The target is a Cupin 2 conserved barrel domain-containing protein from Gammaproteobacteria.

Target sequence: MTIEELEADWSRRGFSFGIGIIKANDGIKEAVHDDVNELVLMESGEYEFTLGGKTFLQEGNVEVLIPVGTTHSIKNLGAKDSKIYYGYKPK

Starting binder sequence: GFTVEVLPSDLSLEEALDEAERRARAAGPGSIQIFIIPQVIDDDDGFSVFVFRPERDVFRLLNTFETEEEAREYVERYIEEEERRR

All structures and binding outcomes described here were predicted by computation, and none has been measured.

The first design carried E82L, which was predicted to render the binder far more potent. Position 82 lay in the binder's second helix, where neither glutamate nor leucine kept any steady contact with the target. Elsewhere, the binder's E14 settled against target K54 and its D44 paired with target R13, while packing against target N37, V64 and R13 was lost. These exchanges did not readily explain so large a gain. Leucine favors helices and may have steadied the binder's own fold, but that was only an inference. The design became the current lead.

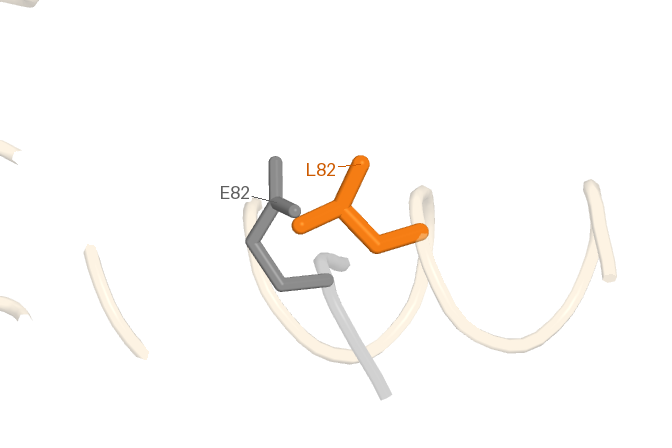
E82L, with no target residue near enough to be drawn; in these close-ups the old side chain is gray, the new one orange and any target residues blue. Dashes in these pictures mark polar contacts in a single prediction; only those that persist from model to model count as bonds in the text.

Versus the current lead, a design with G46R and T64S was predicted to be the stronger binder. Glycine 46, in the third strand, had offered the target nothing. Arginine there packed against target E63 and L65 and formed a salt bridge with E63, although it also brought its charge close to target R13. In the fourth strand, S64 kept threonine's hydrogen bond to the backbone of target E63. The binder's Q39 gained a hydrogen bond to the backbone of target L65, and its D44 lost the pairing with R13. Filling the space at position 46 was a plausible source of the gain, though the mutations were not tested apart. Both were carried forward.

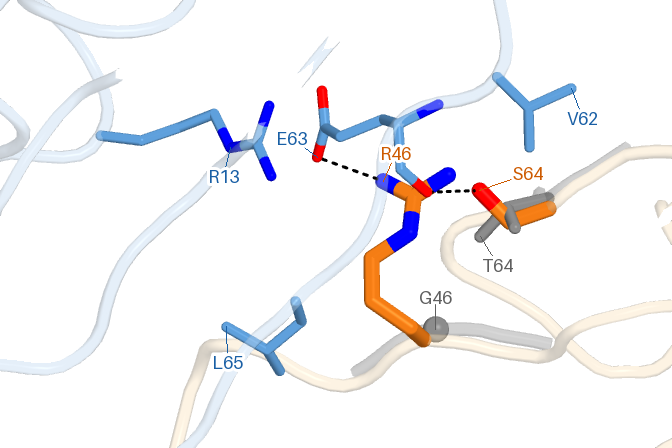
G46R and T64S, with target R13, V62, E63 and L65.

After D18E and R46E, the predicted affinity was about the same. In the first helix, E18 still lay against target K54 but no longer made aspartate's salt bridge. At position 46, reversing the charge turned attraction to target E63 into likely repulsion, yet glutamate kept the packing on E63 and L65 and hydrogen-bonded to the L65 backbone. It also removed a positive charge from beside target R13. Either these effects offset one another or packing mattered more here than charge. The current lead was retained.

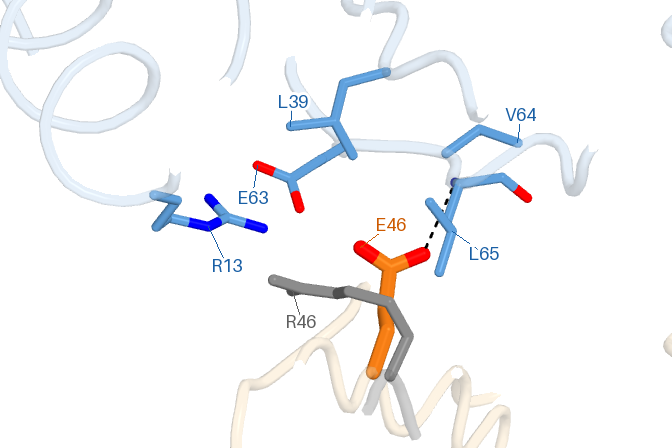
R46E, with target R13, E63, V64 and L65.

When N63G was applied, modelled binding persisted essentially unchanged. This fourth-strand residue only grazed target V62, whether asparagine or glycine, so removing the side chain gave up little. Other contacts were traded: the binder's D42 and D44 paired with target K89 and R13, for example, while its Q39 lost the hydrogen bond to target L65. The mutation was not kept.

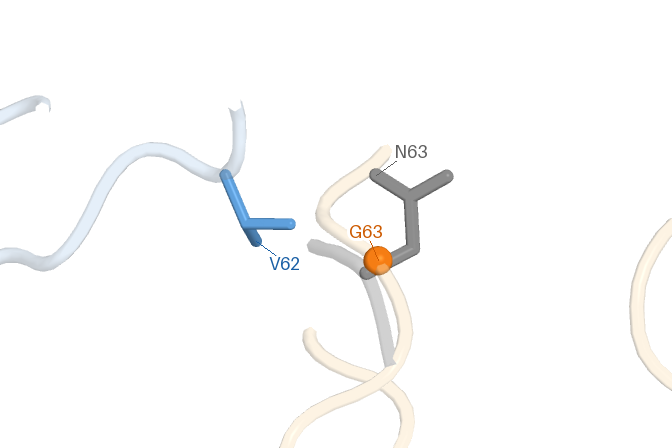
N63G, with target V62.

Introduced together, R60F and L61R were a predicted setback for binding. Both positions lay in the fourth strand, where the binder's backbone hydrogen-bonded to that of target L57. Phenylalanine 60 still packed on L57 but could not replace arginine's salt bridges to target E46 and E59. Arginine 61 kept the backbone pairing and the packing on target F56 and Q58, exchanged V62 for V64, and added hydrogen bonds to Q58 and the E63 backbone. The lost salt bridges, or the cost of placing a charge among nonpolar groups, may have outweighed those additions. Neither mutation was adopted.

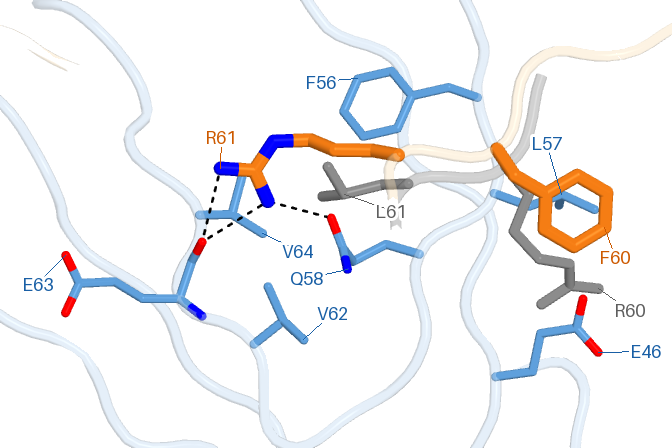
R60F and L61R, with target E46, F56, L57, Q58, V62, E63 and V64.

The combination of I41W and F50L was expected to make the binder less potent. Isoleucine 41, in the second strand, had rested on the nonpolar side chains of target L65 and P67; tryptophan left both and lay against target N37. In the third strand, L50 still reached target F56, but without an aromatic ring. The binder's L17 and F59 came into contact with F56 as its L61 lost touch with it. This suggested that changes in side-chain size had unsettled the hydrophobic fit, and the design was set aside.

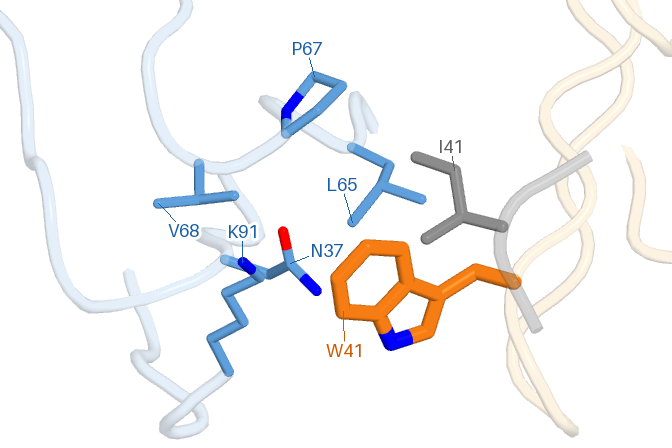
I41W, with target N37, L65 and P67.

Compared with the current lead, the L62F and E66D design was probably the weaker binder. Position 62, in the fourth strand, only brushed target V62 before and after, and shortening the loop residue E66 removed a marginal contact with target R13. Such small local changes did not account for the result. Farther off, the binder's E14 and D18 stopped packing on target K54 and its D44 left target F15, so the effect may have been indirect. The current lead stayed in place.

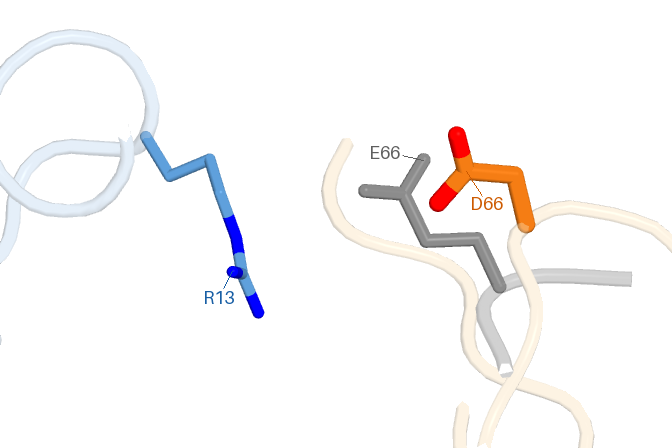
E66D, with target R13.

With E21D and V58Y, the computed affinity was lower. Glutamate 21, in the first helix, had formed a salt bridge with target K54, which aspartate, one methylene shorter, scarcely reached. The binder's E14 also lost its hold on that lysine. In the loop before the fourth strand, Y58 kept valine's packing on target L57 and added a hydrogen bond to target E48. The weakened grip on K54 offered a reasonable explanation, although the tyrosine could not be cleared. Both mutations were dropped.

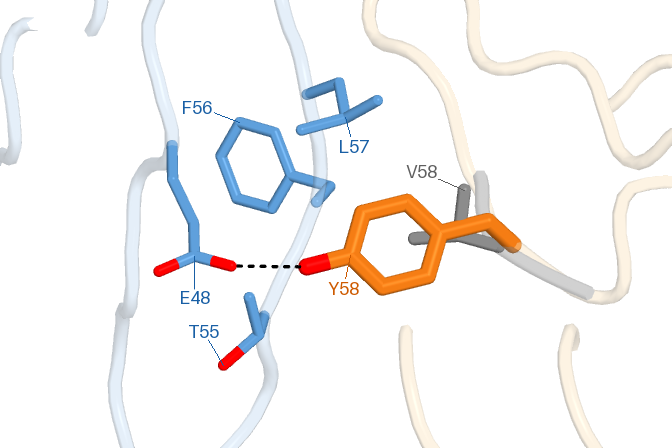
V58Y, with target E48, T55, F56 and L57.

On applying D43E and E55R, predicted binding held about steady. Both were loop positions. D43 had only skimmed target K89 and E43 made no lasting contact, while position 55 stayed clear of the target with either charge. As might be expected of residues outside the interface, they changed little and were not carried forward.

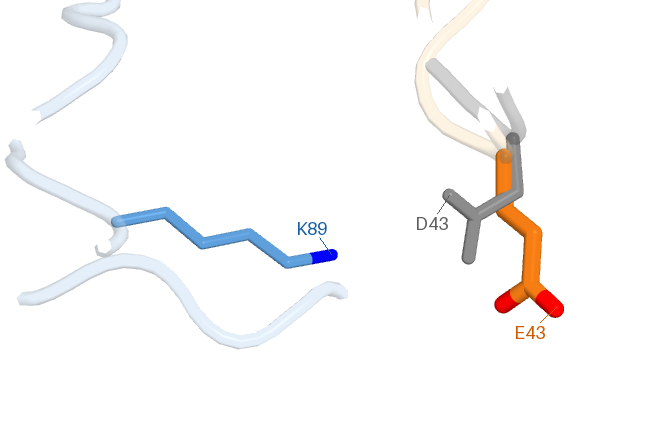
D43E, with target K89.

Placed in the current lead, E21Y and F50A were a setback for modelled binding. Tyrosine 21 packed on target K54 and hydrogen-bonded to the backbone of target T55, but had no charge to sustain the salt bridge. Alanine 50 hardly reached target F56, which again acquired the binder's L17 and F59 as neighbors. The design had surrendered both an ion pair and an aromatic contact, and either loss could have been responsible. It was not kept.

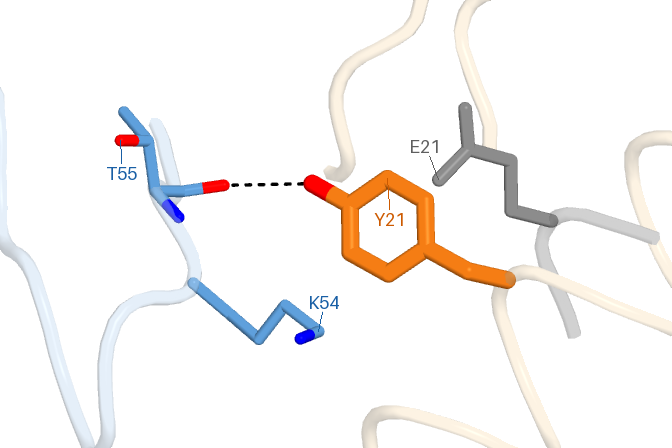
E21Y, with target K54 and T55.

L17E with R46E left the binder less potent in the prediction. Glutamate 46 behaved as before, packing on target E63 and L65 and bonding to the L65 backbone despite the nearby like charge. Glutamate 17, in the first helix, still lay against target K54 but formed no salt bridge, and the binder's E14 lost contact with that lysine. Since R46E had been tolerated alongside D18E, suspicion fell on L17E: leucine probably suited the hydrocarbon stem of K54 better than an unpaired carboxylate did. The current lead was unchanged.

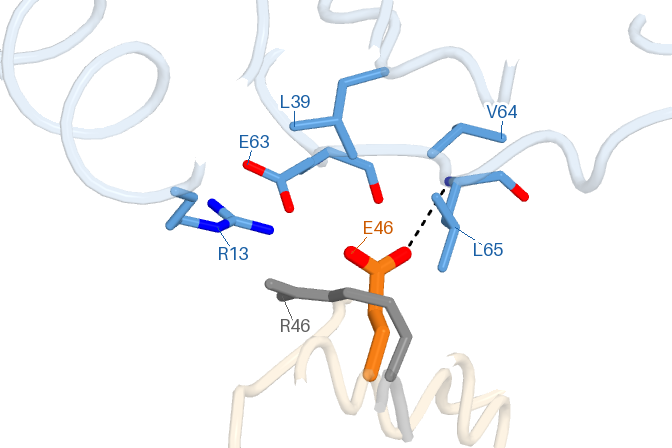
R46E, with target R13, E63, V64 and L65.

Against the current lead, the D18E and V58R design was predicted to be an equally good binder. E18 again kept its packing on target K54 while losing the salt bridge. Arginine 58 preserved the contact with target L57 and gained a salt bridge to target E48. One ion pair may have compensated for the other, or both may have been too exposed to water to contribute much. Neither mutation was retained.

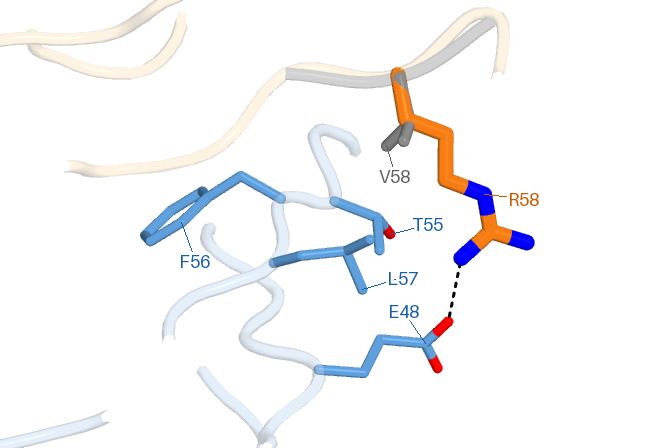
V58R, with target E48, T55, F56 and L57.

Following D45I, the expected affinity was about the same. Although this third-strand position lay between the binder's interface residues D44 and R46, neither aspartate nor isoleucine made steady contact with the target. Neighboring side chains in a strand usually point in opposite directions, which could explain why so marked a chemical change went unnoticed. The aspartate stayed.

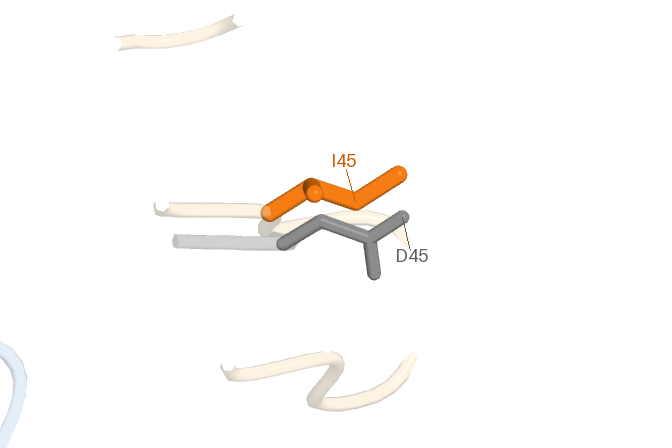
D45I, with no target residue near enough to be drawn.

When R46Y was made on its own, predicted binding weakened. Tyrosine packed on target E63 and L65 and hydrogen-bonded to the backbone at E63 and V64, but the salt bridge was gone. The binder's Q39 also lost its hydrogen bond to target L65, and its D44 left target F15. Loss of the positive charge seemed an insufficient explanation, since glutamate had been tolerated here in one design. More likely, the rigid ring fitted less comfortably than a flexible chain. Arginine was kept.

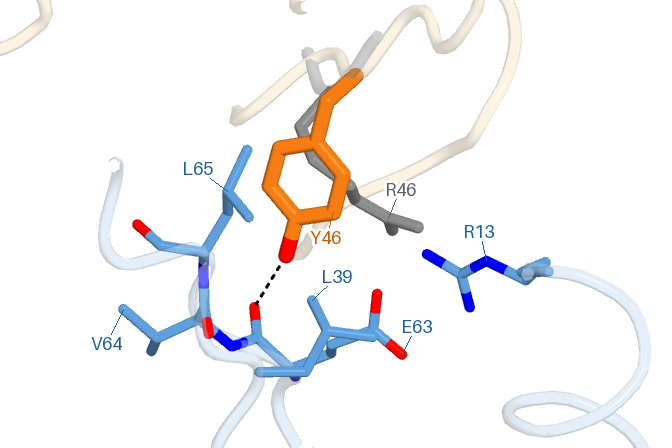
R46Y, with target R13, E63, V64 and L65.

Introduced alone, D42E was a neutral change for computed binding. The binder's loop aspartate had no steady partner, and the longer glutamate only just reached target K91, presumably too fleetingly to help. The binder's E14 slipped off target K54 without evident cost, suggesting that this contact was dispensable. The current lead remained as it was.

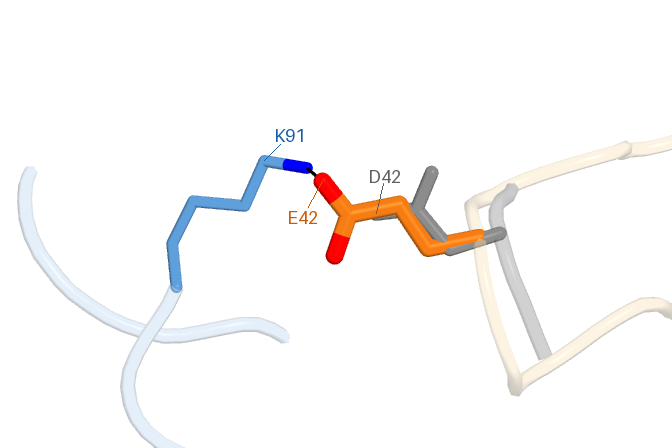
D42E, with target K91.

R46Y combined with F50K was predicted to render the binder far less potent. The binder shifted on the target, and Y46 held only target L65, having lost E63. Lysine 50 still touched target F56, but put a charge where an aromatic ring had been. The binder's E14 and D18 also stopped packing on target K54. Because the decline exceeded that of R46Y alone, F50K evidently added to the damage, probably by disrupting the nonpolar cluster around F56. The design was discarded.

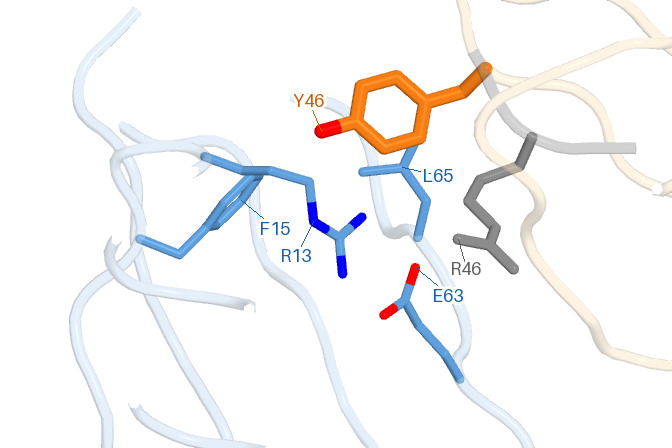
R46Y, with target R13, F15, E63 and L65.

Relative to the current lead, the I41Y and F50L design was likely the weaker binder. Unlike tryptophan, tyrosine 41 preserved the packing on target L65 and P67. Leucine 50 again touched target F56, with the binder's L17 and F59 closing in, while its R60 lost the salt bridge to target E46 and its E14 and D18 lost packing on target K54. F50L had now accompanied a predicted decline with two different partners, which implicated it without isolating it. Neither mutation was taken up.

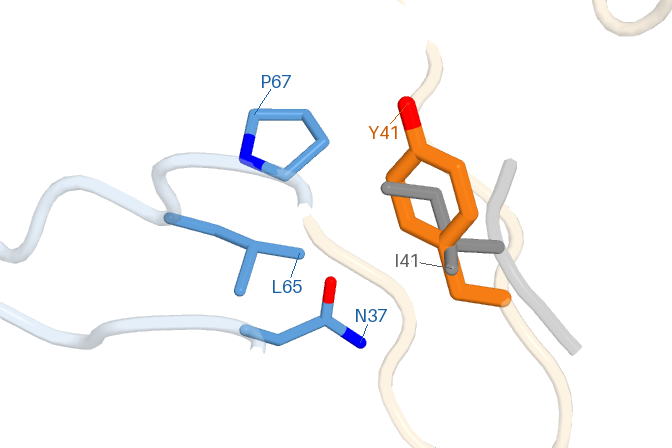
I41Y, with target N37, L65 and P67.

After Q39T and D42E, the predicted affinity was higher. In the second strand, threonine gave up glutamine's hydrogen bond to the backbone of target L65 and instead packed on L65 and P67. The binder's nearby I41 also regained contact with target N37, whereas its E42 had no steady partner. Since D42E alone had been neutral, Q39T was the probable source of the gain. A short, branched side chain that favors strands may have suited this nonpolar patch better than a long amide. Both mutations were carried forward.

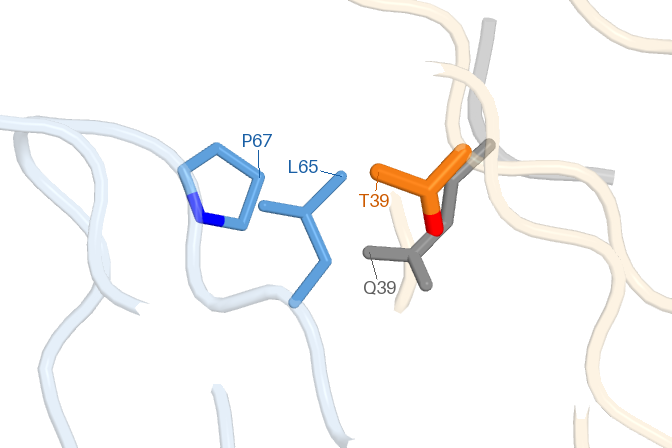
Q39T, with target L65 and P67.

That design was the best overall. It combined Q39T, D42E, G46R, T64S and E82L, had a confidently modelled interface, and was predicted to bind far better than the starting binder.

Final binder sequence: GFTVEVLPSDLSLEEALDEAERRARAAGPGSIQIFIIPTVIEDDDRFSVFVFRPERDVFRLLNSFETEEEAREYVERYIEELERRR

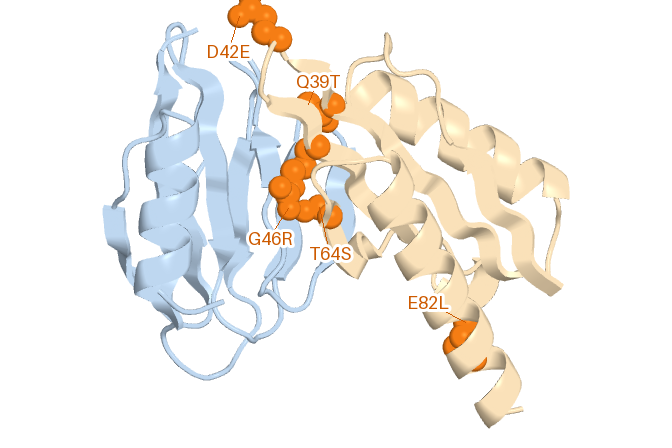
The whole final complex, with the target in pale blue, the binder in pale orange and the side chains that differ from the start as orange spheres.

Taken together, the predictions favored a binder that paired its backbone with target L57 through F59 and L61, and surrounded target F56 with the nonpolar L17, F50 and L61. Every design that replaced F50 fared worse, though each carried a second mutation. Target L65 and P67 were best served by compact, branched side chains, threonine at binder position 39 and isoleucine at 41. Position 46 favored a long, flexible side chain lying across target E63 and L65, with arginine the residue retained.

Around these contacts, the predictions favored an acid long enough to reach target K54 from binder position 21, and an arginine at 60 facing target E46 and E59. Leucine at 82 brought the largest predicted step without touching the target, while changes at 42, 43, 45, 55 and 63 made little difference. The features to avoid, inferred mostly from paired mutations, were large rings at binder positions 41 and 46, charges at 17, 50 and 61, and added hydrogen bonds bought at the expense of a well-fitting side chain.